Q: What is the target, and where does the binder sit?

A: It is an anti-anti-sigma factor from Pseudonocardia. The site combines loops bearing acidic side chains with a largely nonpolar helical patch. All structures and binding outcomes here are computed predictions, with no assay behind them.

Q: The target sequence is: MLLNEPTVVCTPTRDGRCAILSVGGEVDLATLPRFRRALVPVLDAASVLVVSLDDVGHLSAAGVRFLEEIRAVKEDQGGGLLLQCGEHRPARLVLQALGIPVITELPISLRSGASVTPP

The starting minibinder, 93 residues long, is: SVEERIDSFLKELPEEAPKLSREENVKSISSFFKANGEGDDDFLKLFLKRFLKFVPKLNSKQREILVDLVDRVFGDKDLSDEVRDVYPEVLRQ

A model of the two together, with the target as the first chain:
Amino acid sequence: MLLNEPTVVCTPTRDGRCAILSVGGEVDLATLPRFRRALVPVLDAASVLVVSLDDVGHLSAAGVRFLEEIRAVKEDQGGGLLLQCGEHRPARLVLQALGIPVITELPISLRSGASVTPP
Amino acid sequence: SVEERIDSFLKELPEEAPKLSREENVKSISSFFKANGEGDDDFLKLFLKRFLKFVPKLNSKQREILVDLVDRVFGDKDLSDEVRDVYPEVLRQ
């Protein structure tokens, strides 16, 4: 296994309308072909995909443009693609610099083990 | 001058970068920063401004590669507001 190779782990949500795609490794111009190969097989896992970038070690502008292309494809199919990235994660800087909308935390309805639990 | 050192570095980079791995290129750029500006926001801002003036001299492939390298080097840094005013334009190249 190559160090920092991009990975994608797909976790469908309980309602079946969404899937969380957890991305790891580094996504840049050099690794983008491998990222595409990891991502393409799971693009149809749900009509709405939430791409979590919390575990990405580095995300380049080229990677962002690729994800925006995928968003456009999903939206053309009647679905969608949301990007999730925590405030202090390595990928946050490029997303903020390019003005890309992101959600900071996964919606409660999409979190594993999430339920109506008192505080 | 610092500008002359930056310009000289940038002039060689498009021809030298394809000869090196991505990690070697990142290390080379980081070493250049350490030797000339080690944590100095004025240096970082100047580097980005000179880079932007240099971009028109690059063909499409060279631009894509060099922007990606600069992106990687600056992606690990805690950038001041002054540097952040210039940095997004580099990413858009």
């Amino acid at each position: 296994m190559l160090l920092n190779e991009p990975t994608v782990v797909c976790t469908p949500t309980r309602d079946g309308r969404c899937a969380i795609l957890s991305v790891g490794g580094e996504v840049d111009l050099a690794t983008l072909p491998r990222f595409r190969r990891a991502l393409v097989p799971v693009l149809d896992a749900a009509s709405v995909l939430v791409v979590s970038l919390d575990d990405v070690g580095h995300l380049s502008a080229a990677g962002v443009r690729f994800l925006e292309e995928i968003r456009a494809v999903k939206e053309d199919q009647g679905g969608g693609l949301l990007l999730q990235c925590g405030e202090h994660r390595p990928a946050r800087l490029v997303l903020q610099a390019l003005g890309i909308p992101v959600i900071t935390e996964l919606p409660i309805s999409l979190r594993s083990g999430a339920s109506v639990t008192p505080p | 001058s610092v500008e002359e050192r930056i310009d000289s570095f940038l002039k060689e980079l498009p021809e030298e970068a394809p000869k090196l791995s991505r990690e070697e290129n990142v290390k080379s750029i980081s070493s250049f920063f350490k030797a000339n500006g080690e944590g100095d926001d004025d240096f970082l801002k100047l580097f980005l401004k000179r880079f932007l003036k240099f971009v028109p001299k690059l063909n499409s492939k060279q631009r894509e590669i060099l922007v990606d390298l600069v992106d990687r080097v600056f992606g690990d840094k805690d950038l001041s507001d002054e540097v952040r005013d210039v940095y997004p334009e580099v990413l858009r190249q």

The first design puts glutamine in place of the binder's Asp71 and lysine in place of Arg72. What happens?

A: Asp71 rests on target Ser60 and hydrogen-bonds to the Ala61 backbone, while Arg72 forms a salt bridge with target Glu26 and lies against His58. Predicted affinity is lower than for the start, and no reliable pose emerges. Neither mutation can be blamed individually.

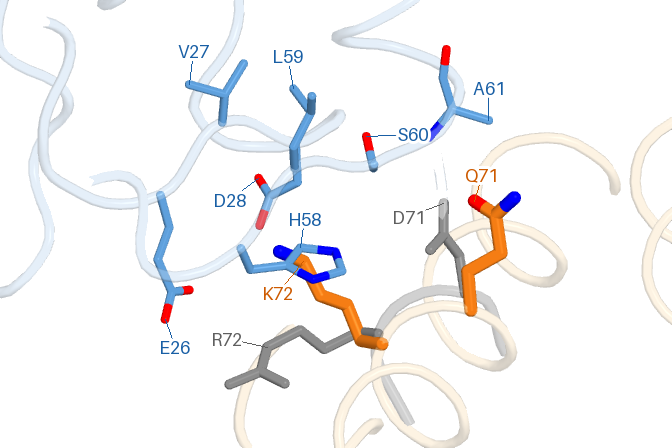
Glutamine in place of Asp71 and lysine in place of Arg72, overlaid on the starting pose, with old side chains gray, new ones orange and target residues, including Glu26, His58, Ser60 and Ala61, blue. Dashes in these pictures mark polar contacts in a single prediction; the text goes by what most predictions agree on, which may be fewer bonds.

Q: What about threonine in place of Ile65?

A: Ile65 only grazes target Leu29. The design has lower predicted affinity and an uncertain placement. So faint a contact explains little, though threonine may suit the binder's helix less well.

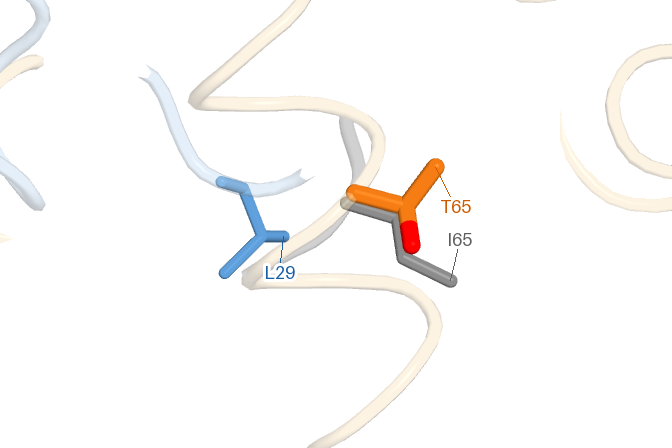
Threonine in place of Ile65, beside target Leu29.

Q: And asparagine in place of Asp68?

A: Asp68 lies against target Leu29 and hydrogen-bonds to its backbone and to Ser60, but sits near the like-charged Asp28. Predicted affinity is lower, with no dependable pose. The carboxylate's hydrogen bonds may be worth more than the repulsion costs.

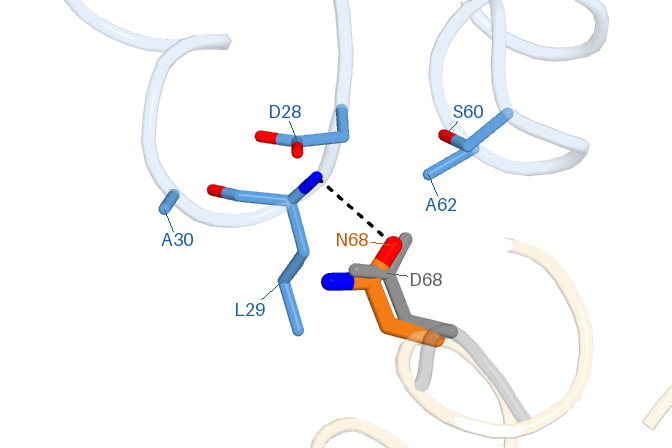
Asparagine in place of Asp68, near target Asp28, Leu29 and Ser60.

Q: How does serine in place of Asp85 fare?

A: Asp85 has no lasting contact with the target. Predicted affinity comes out lower and the docking is uncertain, which the contacts do not explain.

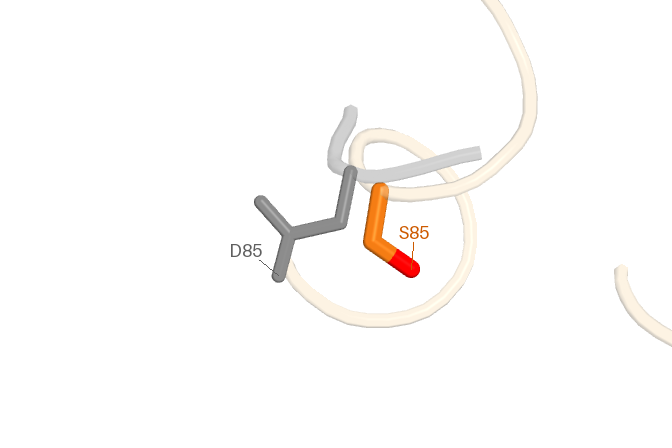
Serine in place of Asp85, with no target residue close enough to draw.

Q: Glycine in place of Arg22?

A: Arg22 leans on target Asp28 and forms a salt bridge with it. With glycine, predicted affinity is lower and the pose is unresolved. Losing the side chain presumably forfeits that contact and may loosen the helix.

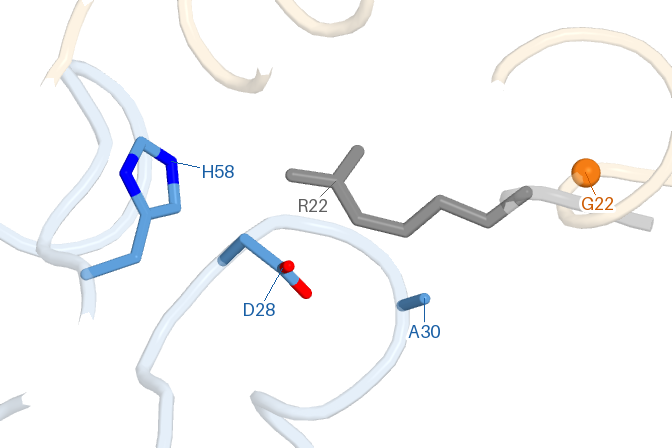
Glycine in place of Arg22, near target Asp28 and Ala30.

Q: What does tyrosine in place of Arg72 do?

A: Arg72 pairs with target Glu26 and touches His58. The result is lower predicted affinity, without a trustworthy pose. A neutral ring cannot make the salt bridge, which is the likely cost.

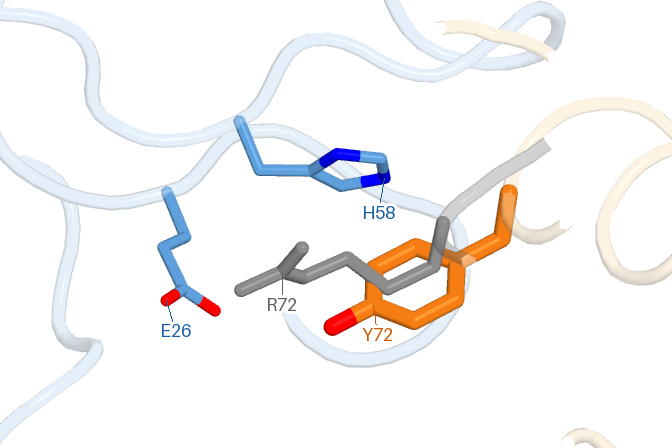
Tyrosine in place of Arg72, near target Glu26 and His58.

Q: And leucine in place of Asp71?

A: Asp71 contacts target Ser60 and the Ala61 backbone. Predicted affinity is lower here, and the binder finds no clear position. Leucine may cover a polar backbone group without satisfying it.

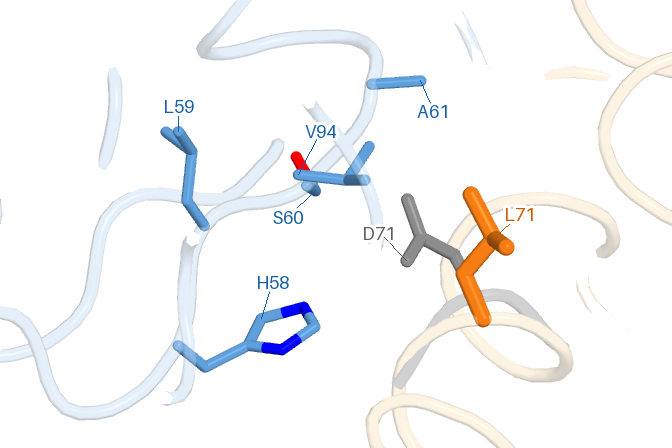
Leucine in place of Asp71, overlaid on the starting pose near target Ser60 and Ala61.

Q: What about leucine in place of Glu64?

A: Glu64 sits against target Leu29. This design is lower in predicted affinity, its pose doubtful. Leucine might seem a natural partner for Leu29, but target Arg65 is also nearby and may prefer an acid.

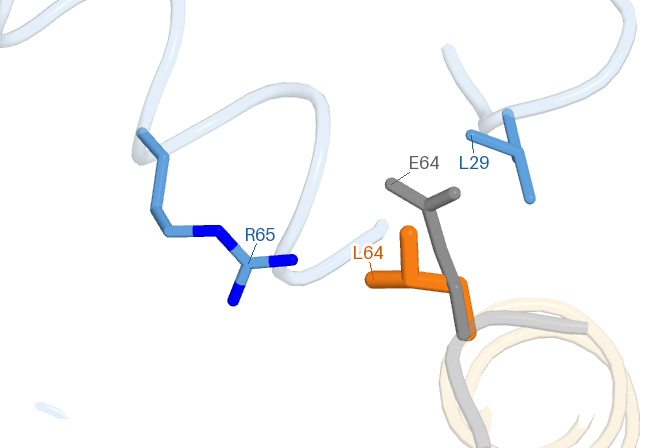
Leucine in place of Glu64, overlaid on the starting pose near target Leu29 and Arg65.

Q: How about tyrosine in place of Arg22, with isoleucine in place of Leu91?

A: Arg22 pairs with target Asp28, and Leu91 nestles against target Val94 and Leu98. Predicted affinity is much higher, so this design replaces the start as the current lead. Tyr22 lies across target Asp28 and Ala30, and Ile91 meets Ala97 and Leu98. The binder's Arg72 now touches Asp28 and adds a salt bridge to it, Asp68 is no longer close to that acid, and Asp71 loses its backbone hydrogen bond. Better packing and charge pairing may both contribute, but the credit cannot be divided between the mutations.

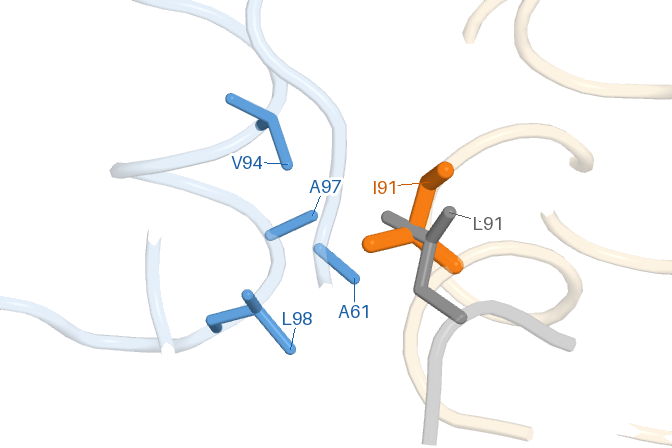
Isoleucine in place of Leu91, near target Val94, Ala97 and Leu98.

Q: On that lead, what does alanine in place of Arg72 do?

A: Arg72 now bridges target Glu26 and Asp28 and touches His58. Predicted affinity is far lower, and no convincing pose remains. Alanine probably leaves both acids without their positive partner.

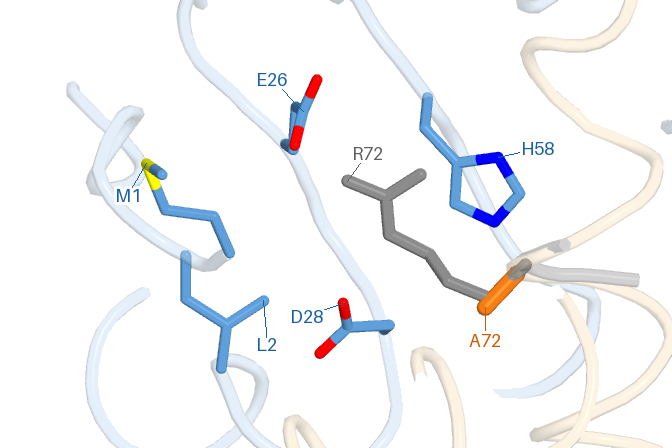
Alanine in place of Arg72, overlaid on the lead's pose near target Glu26, Asp28 and His58.

Q: And lysine in place of Arg72?

A: Arg72 pairs with both target acids and lies against Asp28 and His58. Lysine gives higher predicted affinity and joins the current lead. It keeps both salt bridges and the His58 contact, though it no longer presses against Asp28. Its smaller charged tip may fit between the acids more easily. The earlier loss with lysine may therefore reflect the accompanying glutamine or the different background.

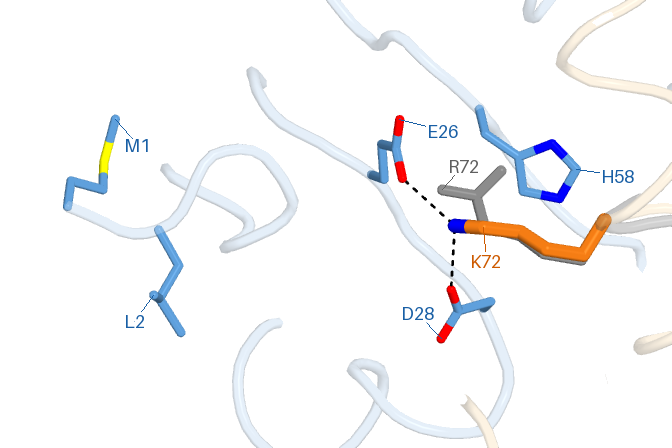
Lysine in place of Arg72, near target Glu26, Asp28 and His58.

Q: What about leucine in place of Tyr22, with glutamate in place of Arg92?

A: Tyr22 covers target Asp28 and Ala30, and Arg92 hydrogen-bonds to the backbone of target Ala97. Predicted affinity ends up far lower, with no settled pose. Leucine lacks the ring and hydroxyl, and glutamate cannot donate that hydrogen bond, so either could be responsible.

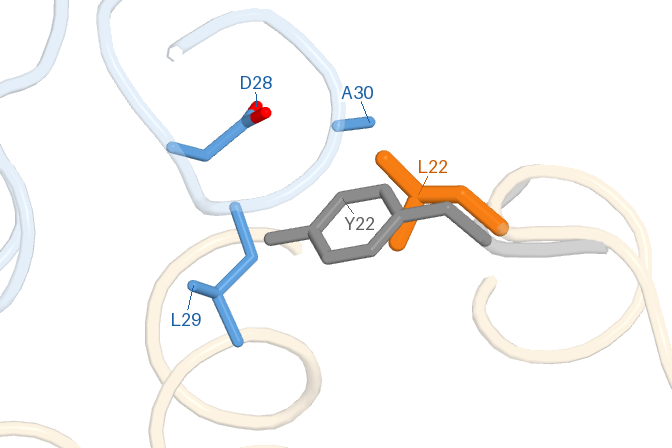
Leucine in place of Tyr22, overlaid on the lead's pose near target Asp28 and Ala30.

Q: Phenylalanine in place of Pro88?

A: Pro88 touches only Ala97 on the target. Predicted affinity is higher, and this becomes the current lead. Phe88 spreads over target Leu93, Gln96 and Ala97, and the binder's Arg84 now reaches Leu93 too. The ring probably buries more of this nonpolar helical face.

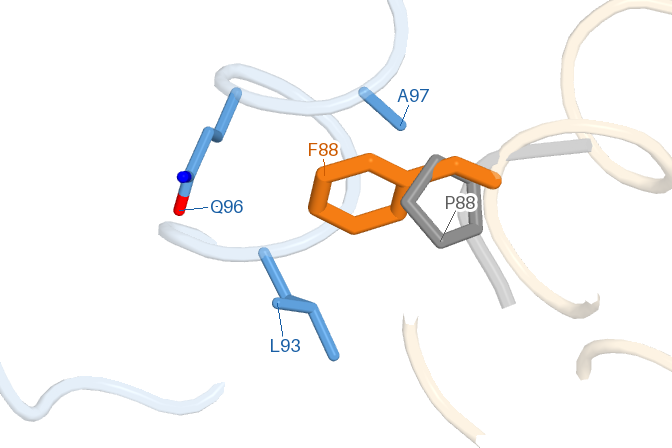
Phenylalanine in place of Pro88, near target Leu93, Gln96 and Ala97.

Q: How does alanine in place of Pro56 fare?

A: Pro56 makes no persistent contact with the target. Predicted affinity is about the same, so the lead stands. Alanine also stays clear of the target, which probably explains the indifference.

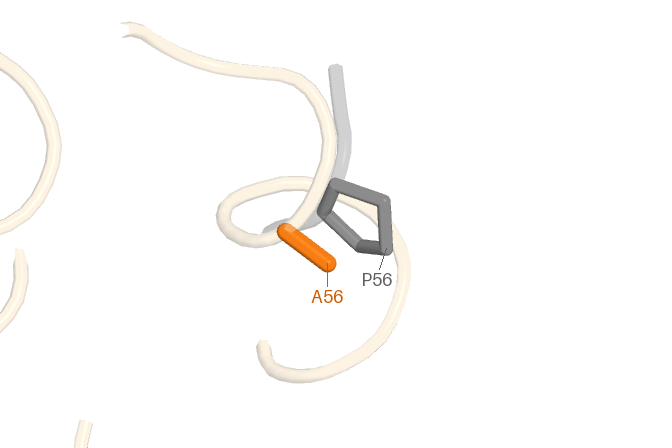
Alanine in place of Pro56, with no target residue close enough to draw.

Q: And phenylalanine in place of Tyr22?

A: Tyr22 rests on target Asp28 and Ala30. The mutation leaves predicted affinity much lower. Phenylalanine touches the same two residues, so the contacts do not explain the loss. The hydroxyl is the only difference and appears to matter, perhaps by making the ring a better neighbor for an acidic loop.

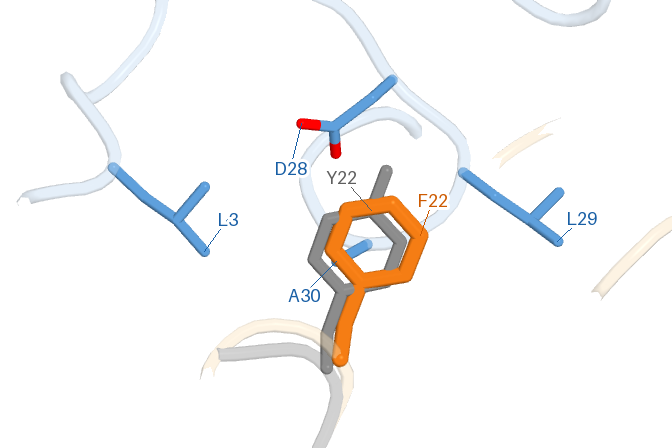
Phenylalanine in place of Tyr22, near target Asp28 and Ala30.

Q: What does arginine in place of Glu23 do?

A: Glu23 just brushes target Met1. Predicted affinity is essentially unchanged, and the mutation is not kept. Arginine lies more fully against Met1, but contact with a probably mobile chain end may be worth little.

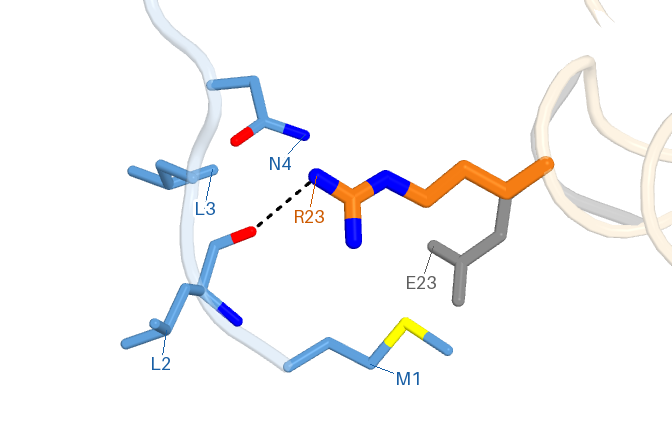
Arginine in place of Glu23, near target Met1, Leu2, Leu3 and Asn4.

Q: Which design is best overall?

A: The one carrying Tyr22, Lys72, Phe88 and Ile91. Its predicted affinity is far higher than the start's, and its interface is modelled with confidence.

Its sequence is: SVEERIDSFLKELPEEAPKLSYEENVKSISSFFKANGEGDDDFLKLFLKRFLKFVPKLNSKQREILVDLVDKVFGDKDLSDEVRDVYFEVIRQ

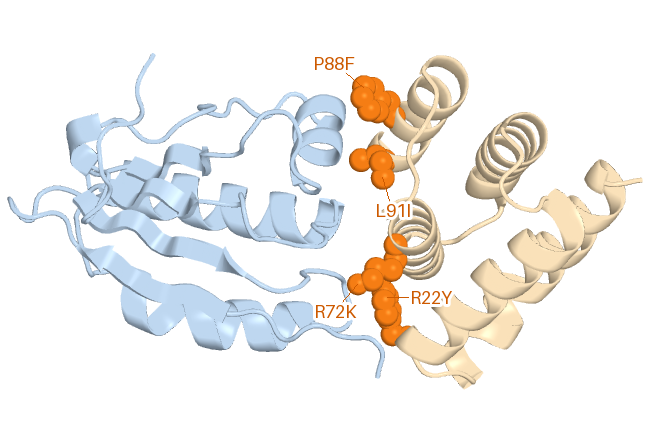
The whole final complex, target pale blue and binder pale orange, with side chains that differ from the start as orange spheres.

Q: What does this target want from a binder?

A: At the acidic loop, the predictions favor a positive side chain at binder position 72, preferably lysine, pairing with target Glu26 and Asp28. They favor tyrosine at position 22, over target Asp28 and Ala30. The binder's Asp68 supplies hydrogen bonds to target Ser60 and the Leu29 backbone, despite being near Asp28 again in the final model, where the binder's Glu64 touches Leu29 and forms a salt bridge with target Arg65.

On the helical patch, they favor nonpolar bulk, with the binder's Phe88 over target Leu93, Gln96 and Ala97. Binder residues Arg84 and Tyr87 also cover Leu93, Ile91 meets Ala97 and Leu98, and Arg92 hydrogen-bonds to the Ala97 backbone, although none of these four is tested alone.

The predictions argue against removing the charge at binder position 72 or the hydroxyl at 22. Judging from the starting design only, they also disfavor neutralizing Asp68, putting leucine at 64 or 71, threonine at 65 or serine at 85.